# Shaping a nanobody against a Fusobacterium PRD protein

The target is a PRD domain-containing protein from Fusobacterium, or possibly one domain of it. The site is a mostly helical surface bordered by loops, mixing hydrophobic side chains with acidic ones. Every complex here is a computer model, so the binding outcomes are predictions, not measurements.

Target sequence: MKELLKDVQTRLKMSDEEFDMYLPDAEHTTKILKEEKIEFLPDFKLVFYAHMISLAKRLKEDIALDCGDDCPEDEVEREAIEVSEKIIIPLAEKYKRDLNRMEIVLAAIQLQLAMEMQKEN

Starting nanobody: QVQLVESGGGLVQAGGSLRLSCVVSGSTSFVFSLGWYRQAPGKQRELVAAIYYFGIIKYVDSVKGRFTISKDNAKKTVYLQMNSLKPEDTADYFCNLRKGPSPDDQVWGQGTQVTVSS

The two are predicted to dock like this:
């Protein structure tokens, strides 16, 4: 985990001080993934945590994500949406922001891929 | 409706190079991934390389360091640069587009044959 989070920080080009502010959000994310028994392959894990830290930063800064027409809600199964909500709803509450549906869908797409890959093994 | 048209296959000597192209035409709302699969006679189709919308590029281990996938969004084209080709790379190569994370939601091209002679 420490090596992964260091790679995430490097990928996001964050200072130590900024990244440390989001470590609790990464720990929250890890807790939910463990409870839901979701494991990512290493490269996908790095990207997912980078996405989740970027999401926490957008919540803190009150930046709305806009995917335009490229965010396919219909392509994601309900199970993946539910896990995404378990992660993101508490983060939105922590940062006192409204729930952003696009954030739910984009995280859910990655969660669903992880679930599908686990079934293939 | 989305269509995928591959080109660039052919006969090449071991150690040689080929570049495959796949032109994506028609409309699609979301592209989860674009990639290349291959199928040798008597074998199942296997992933060769893929680009996911979130920026990961994956390769099957046997082609790492030899093959490079790339895309040109302006031309709606995905490429597979194949270097240091080996006889075991001989297969039909298929372009693939996925609309979501489920493997059931895919579009395939017609394929292009690559034959690597020893």

Residues are numbered sequentially along each chain, not by an antibody scheme. Each step changes the nanobody and is compared with the reference, the best design up to that point.

## 1. Phe32Pro, Tyr52Val and Phe54Gly

Problem: Binder Phe32, Tyr52 and Phe54 together cover target Phe44, Val47, Ile109, Gln110 and Leu113. What do Phe32Pro, Tyr52Val and Phe54Gly do?

Solution: They are predicted to impair binding severely, leaving no reliable pose. Removing three rings probably strips away too much hydrophobic contact.

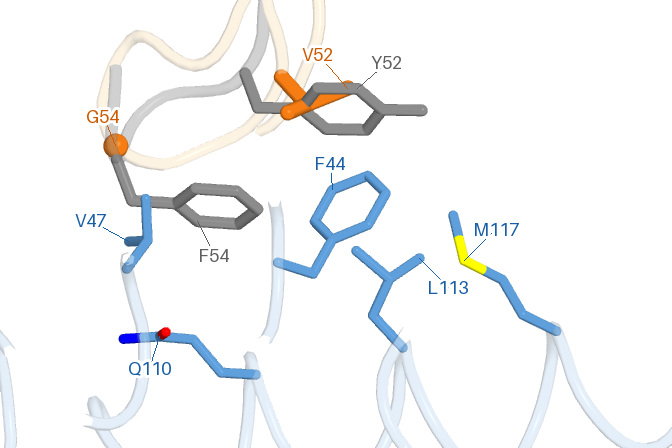
Phe54Gly and Tyr52Val laid onto the reference pose near target Phe44 and Leu113, with old side chains gray, new ones orange and target residues blue. In every panel, a dashed line is a polar contact in that particular model; the description keeps to bonds found in a majority of the models.

## 2. Phe32Leu and Lys58Arg

Problem: Binder Phe32 rests on target Ile109 and Leu113, while Lys58 forms a salt bridge with target Asp43. How do Phe32Leu and Lys58Arg fare?

Solution: The pair is predicted to improve binding and becomes the reference. Leu32 keeps target Leu113, and Arg58 trades the bridge for packing on target Phe44. Arginine's flat tip may suit that ring, though either change could be responsible.

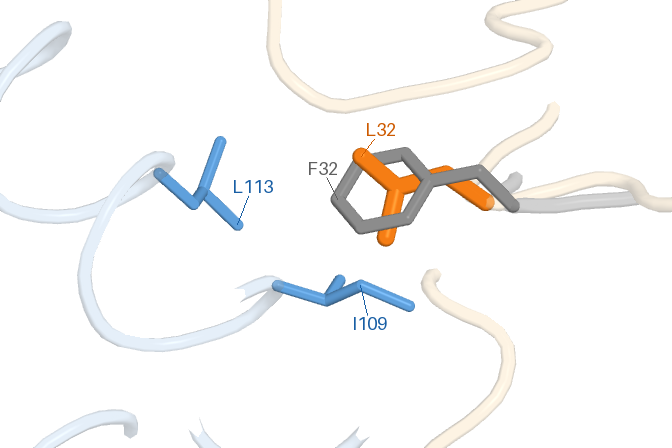
Phe32Leu beside target Ile109 and Leu113.

## 3. Phe54Trp and Pro101Arg

Problem: Binder Phe54 contacts target Phe44, Val47, Gln110 and Leu113, and Pro101 meets target Gln112 and Leu113. What follows from Phe54Trp and Pro101Arg?

Solution: Predicted binding is greatly impaired, with no dependable pose. Tryptophan may be too bulky, or arginine too polar beside target Leu113.

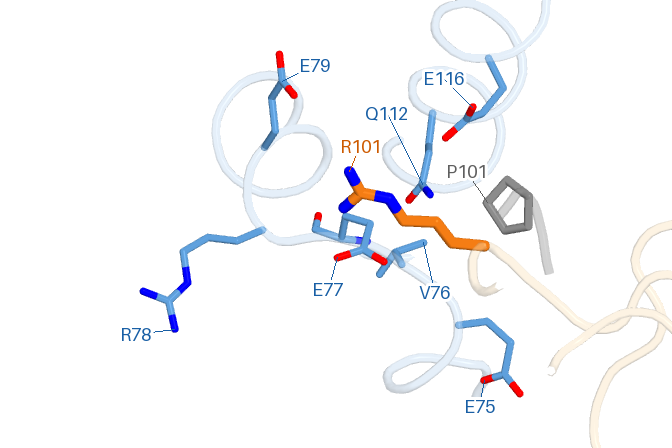
Pro101Arg laid onto the reference pose near target Gln112 and Glu116.

## 4. Pro103His

Problem: Binder Pro103 leans on target Glu116. What does Pro103His do?

Solution: Predicted binding is about the same, and the reference stays. His103 hydrogen-bonds to target Glu120, perhaps just exchanging one modest contact for another.

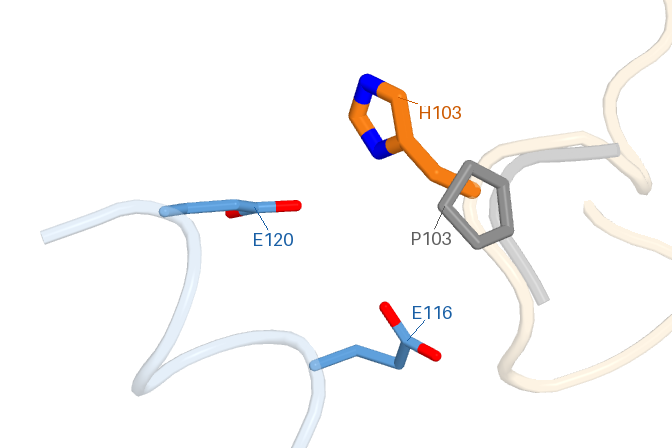
Pro103His with target Glu116 and Glu120.

## 5. Tyr52Ser

Problem: Binder Tyr52 lies against target Phe44 and Leu113. How does Tyr52Ser compare?

Solution: This change alone is predicted to impair binding sharply, and the pose becomes uncertain. Serine keeps a hydroxyl, so the ring is probably what matters.

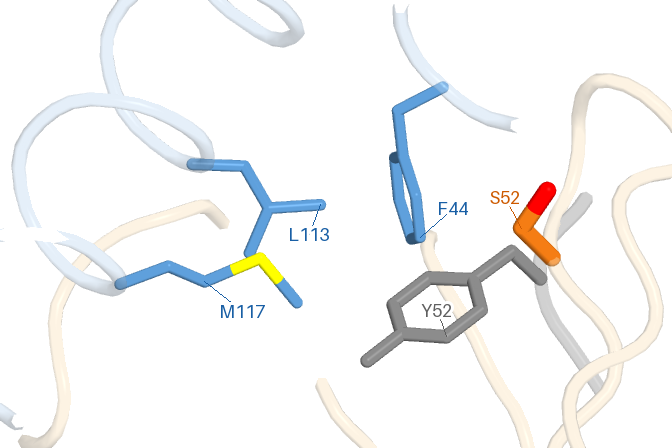
Tyr52Ser near target Phe44, Leu113 and Met117.

## 6. Gly100Phe

Problem: Binder Gly100, in CDR3, grazes target Glu75. What comes of Gly100Phe?

Solution: It is predicted to impair binding heavily, and no convincing pose emerges. The loop may need glycine's flexibility or lack room for a ring.

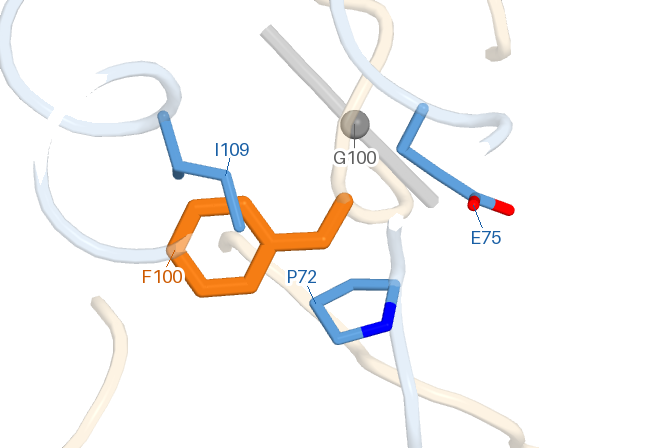
Gly100Phe laid onto the reference pose near target Pro72, Glu75 and Ile109.

## 7. Lys99Gln

Problem: Binder Lys99 only brushes target Glu75. What is the effect of Lys99Gln?

Solution: The change is predicted to impair binding. Gln99 is just as marginal a contact, and binder Leu32 gains target Ile109. Lysine's charge may have attracted the acidic surface from a distance.

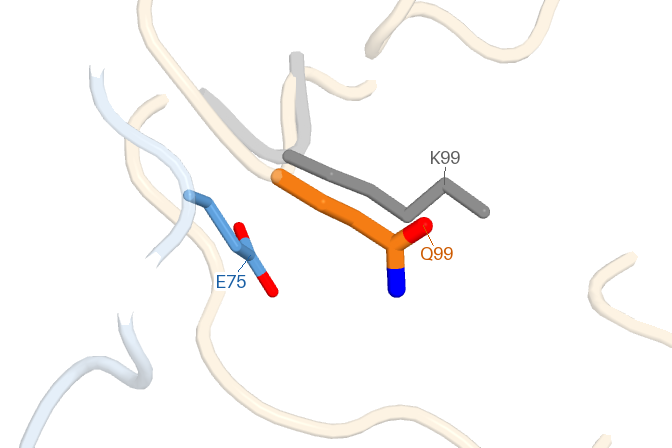
Lys99Gln beside target Glu75.

## 8. Ser102Pro

Problem: Binder Ser102 lightly touches target Gln112 and Glu116. How does Ser102Pro fare?

Solution: Modelled binding is badly impaired, without a trustworthy pose. Such light contacts cannot explain that, but proline may distort the CDR3 backbone.

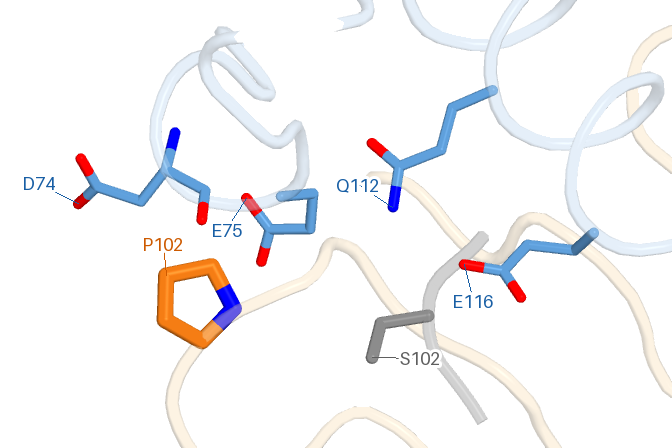
Ser102Pro laid onto the reference pose near target Glu75, Gln112 and Glu116.

## 9. Leu32Tyr and Ile56Glu

Problem: Binder Leu32 contacts target Leu113, and Ile56 sits on target Asp43, Phe44 and Val47. What happens with Leu32Tyr and Ile56Glu?

Solution: They are predicted to impair binding severely, with no settled pose. An acid facing target Asp43 and hydrophobic neighbors is a plausible cause, although Tyr32 may contribute.

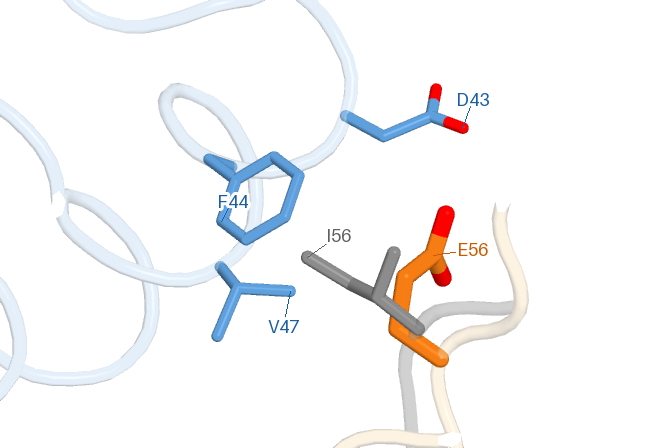
Ile56Glu laid onto the reference pose by target Asp43, Phe44 and Val47.

## 10. Ser29Asp and Phe54Pro

Problem: Binder Ser29 skims target Asp70 and Glu75, while Phe54 packs around target Phe44 and Val47. What do Ser29Asp and Phe54Pro bring?

Solution: Predicted binding is strongly impaired and the pose is unreliable. Asp29 may repel the target's acids, and Pro54 may bend CDR2.

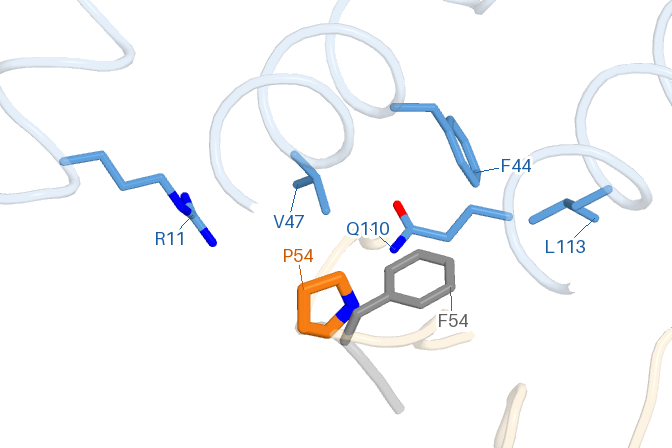
Phe54Pro near target Phe44, Val47 and Leu113.

## 11. Phe54Tyr

Problem: Binder Phe54 fits among target Phe44, Val47, Gln110 and Leu113. What does Phe54Tyr do?

Solution: One added hydroxyl is predicted to impair binding drastically, leaving no credible pose. The space may not admit a ring longer than phenylalanine's.

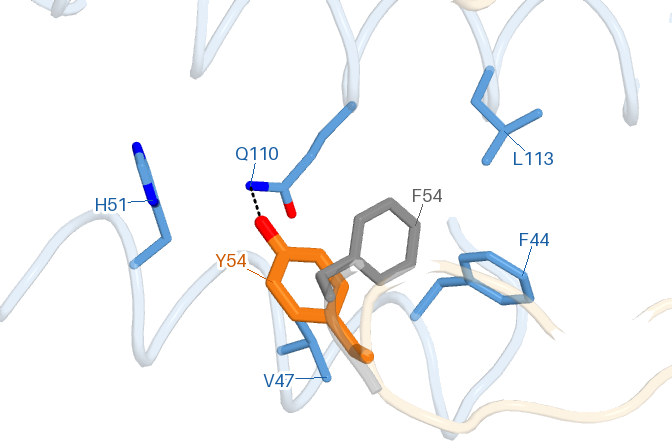
Phe54Tyr among target Phe44, Val47, His51 and Gln110.

## 12. Ile56Val

Problem: Binder Ile56 touches target Asp43, Phe44 and Val47. How does Ile56Val compare?

Solution: It is predicted to improve binding, so Val56 joins the reference. The partners are unchanged and don't explain the gain, though the shorter side chain may fit more easily.

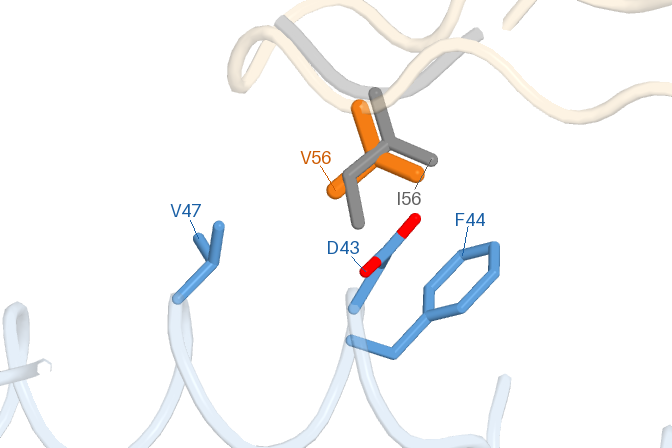
Ile56Val against target Asp43, Phe44 and Val47.

## 13. Ser102Tyr and Asp105Gly

Problem: Binder Ser102 grazes target Gln112 and Glu116, and Asp105 sits near the like-charged target Glu75. What follows from Ser102Tyr and Asp105Gly?

Solution: Together they are predicted to impair binding. Tyr102 hydrogen-bonds to the backbone of target Val76 and Glu77, Gly105 makes no lasting contact, and salt bridges form elsewhere. Lost packing at binder Arg58, Pro101 and Pro103 may outweigh those gains.

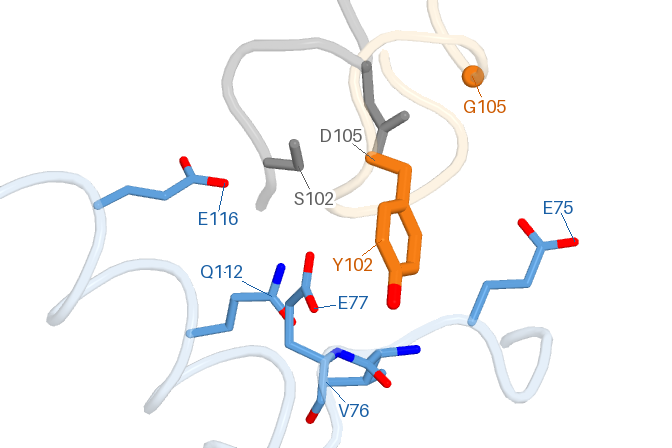
Ser102Tyr and Asp105Gly near target Glu75, Val76 and Glu77.

## 14. Phe30Asp, Val56Leu and Arg98Pro

Problem: Binder Phe30 covers target Pro72, Glu75 and Ile109, Val56 meets target Asp43, Phe44 and Val47, and Arg98 brushes target Leu113. How do Phe30Asp, Val56Leu and Arg98Pro fare?

Solution: The trio is predicted to impair binding greatly, with no clear pose. Swapping a ring for an acid near target Glu75 is one suspect, but no change is isolated.

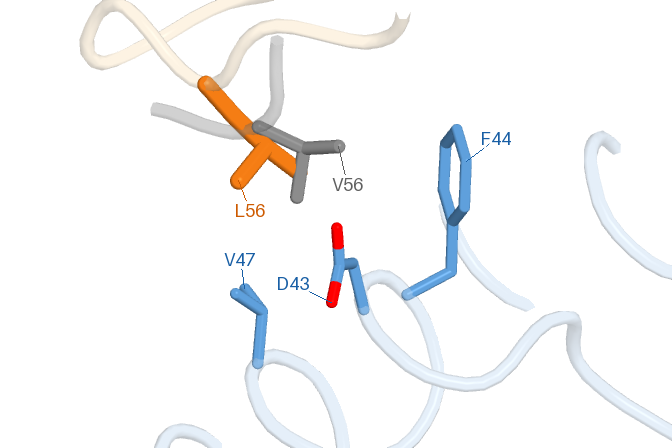
Val56Leu laid onto the reference pose by target Asp43, Phe44 and Val47.

## 15. Asp105Arg

Problem: Binder Asp105 lies close to target Glu75, which is also negative. What does Asp105Arg do?

Solution: The change is predicted to improve binding and is carried forward. Arg105 forms a salt bridge with target Glu75, likely turning repulsion into attraction. Binder Ser102 also gains hydrogen bonds to target Glu77 and Gln112.

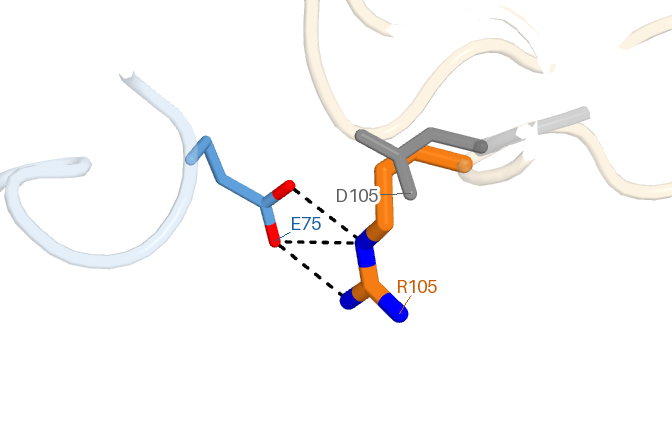
Asp105Arg beside target Glu75.

## 16. Leu34Met, Phe54Leu and Arg105Ser

Problem: Binder Leu34 has no stable target contact, Phe54 packs around target Phe44 and Val47, and Arg105 pairs with target Glu75. What comes of Leu34Met, Phe54Leu and Arg105Ser?

Solution: Predicted binding is severely impaired. Met34 stays uninvolved, and Leu54 packs only on target Val47, adding a backbone hydrogen bond to target Arg11. Ser105 loses the salt bridge, which probably compounds the thinner packing.

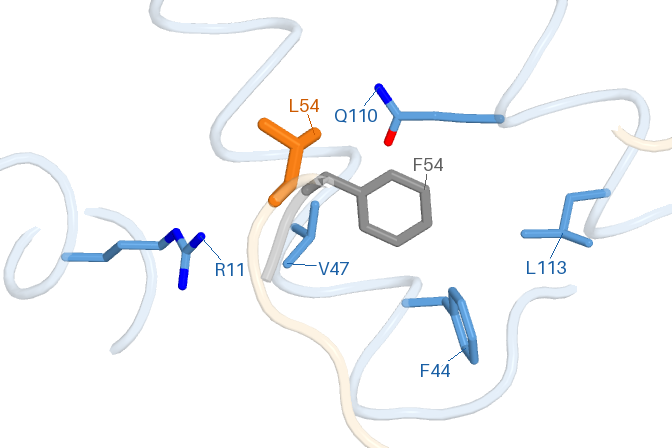
Phe54Leu near target Arg11, Phe44 and Val47.

## 17. Pro101Ala, Ser102Arg and Arg105Asp

Problem: Binder Pro101 touches target Glu75, Gln112 and Leu113, Ser102 hydrogen-bonds to target Glu77 and Gln112, and Arg105 pairs with target Glu75. What happens with Pro101Ala, Ser102Arg and Arg105Asp?

Solution: The set is predicted to impair binding. Arg102 takes over the bridge to target Glu75, but Ala101 loses target Leu113 and Asp105 sits near target Asp74. Renewed repulsion is a likely factor.

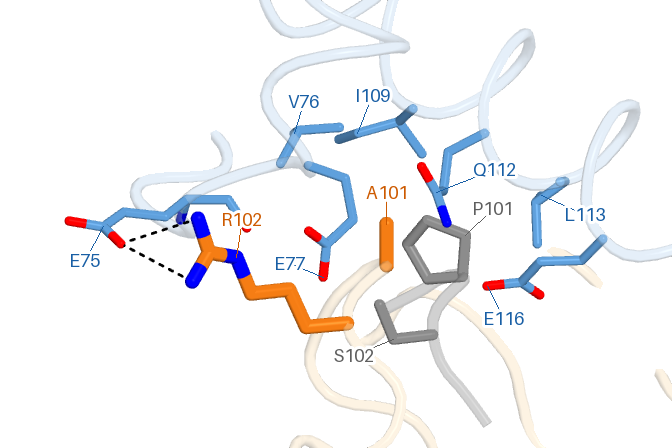
Pro101Ala and Ser102Arg near target Glu75, Gln112 and Leu113.

## 18. Ser29Lys, Phe30Leu and Tyr53Pro

Problem: Binder Ser29 skims target Asp70, Phe30 rests on target Pro72 and Ile109, and Tyr53 grazes target Leu106 and Ile109. What do Ser29Lys, Phe30Leu and Tyr53Pro bring?

Solution: They are predicted to impair binding, and the pose moves. Lys29 reaches target Asp70 and Pro72, while Leu30 and Pro53 pack on target Ile109. The shift pulls binder Phe54 off target Phe44 and Leu113, possibly offsetting the new contacts.

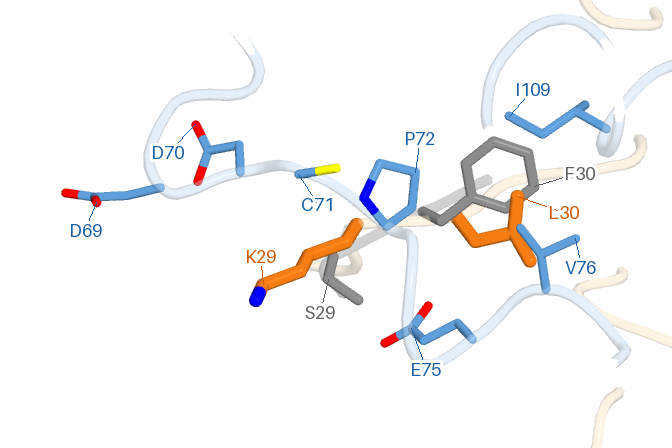
Phe30Leu and Ser29Lys near target Asp70, Pro72 and Ile109, with the old binder laid onto the new pose.

## 19. Phe54Gln, Pro101Phe and Ser102Arg

Problem: Binder Phe54 contacts target Phe44, Val47, Gln110 and Leu113, Pro101 touches target Glu75, Gln112 and Leu113, and Ser102 hydrogen-bonds to target Glu77 and Gln112. How do Phe54Gln, Pro101Phe and Ser102Arg fare?

Solution: The combination is predicted to improve binding and becomes the reference. Gln54 keeps only target Val47 and Arg102 has no persistent partner, but Phe101 covers target Ile109, Gln112 and Leu113. Binder Tyr52 also gains target Met117. The new ring may compensate for the lost one, though none of these changes is tested alone.

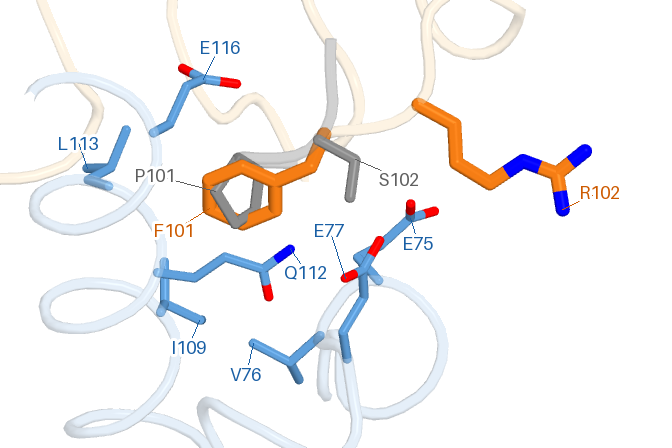
Pro101Phe and Ser102Arg near target Ile109, Gln112 and Leu113.

## What this target wants

The design from step 19 is the best overall, with a confidently modelled interface and far better predicted binding than the start. It carries Phe32Leu, Phe54Gln, Ile56Val, Lys58Arg, Pro101Phe, Ser102Arg and Asp105Arg.

Final nanobody: QVQLVESGGGLVQAGGSLRLSCVVSGSTSFVLSLGWYRQAPGKQRELVAAIYYQGVIRYVDSVKGRFTISKDNAKKTVYLQMNSLKPEDTADYFCNLRKGFRPDRQVWGQGTQVTVSS

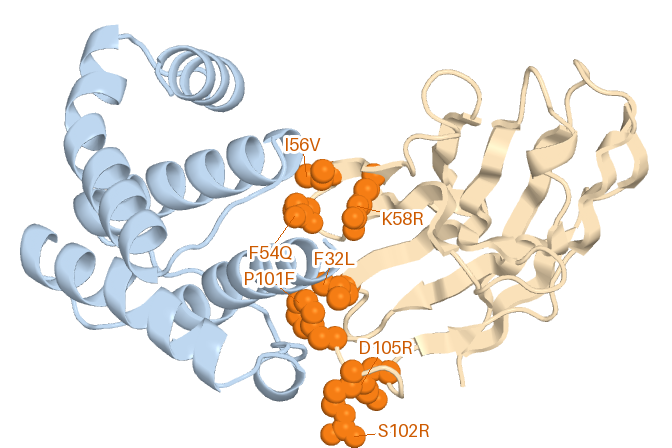
The final complex, with the target pale blue, the binder pale orange and side chains that differ from the start as orange spheres.

The predictions favor hydrophobic cover for target Phe44, Ile109 and Leu113. Binder Phe30, Leu32, Tyr52, Tyr53 and Phe101 supply it, with the clearest evidence for the ring at 52. A compact valine suits binder position 56, against target Phe44 and Val47. Binder position 54 is delicate: tyrosine fares poorly, and glutamine is favored only in company with Phe101 and Arg102.

Around that core, the models favor positive charge. Binder Arg105, Arg98 and Arg58 end up paired with target Glu75, Glu116 and Glu120, respectively, and lysine beats glutamine at binder position 99.

The predictions argue against serine at binder position 52, a ring at 100, proline at 102 and an acid at 105. Acids at binder positions 29, 30 and 56 also look unpromising, though each is tried only alongside other changes.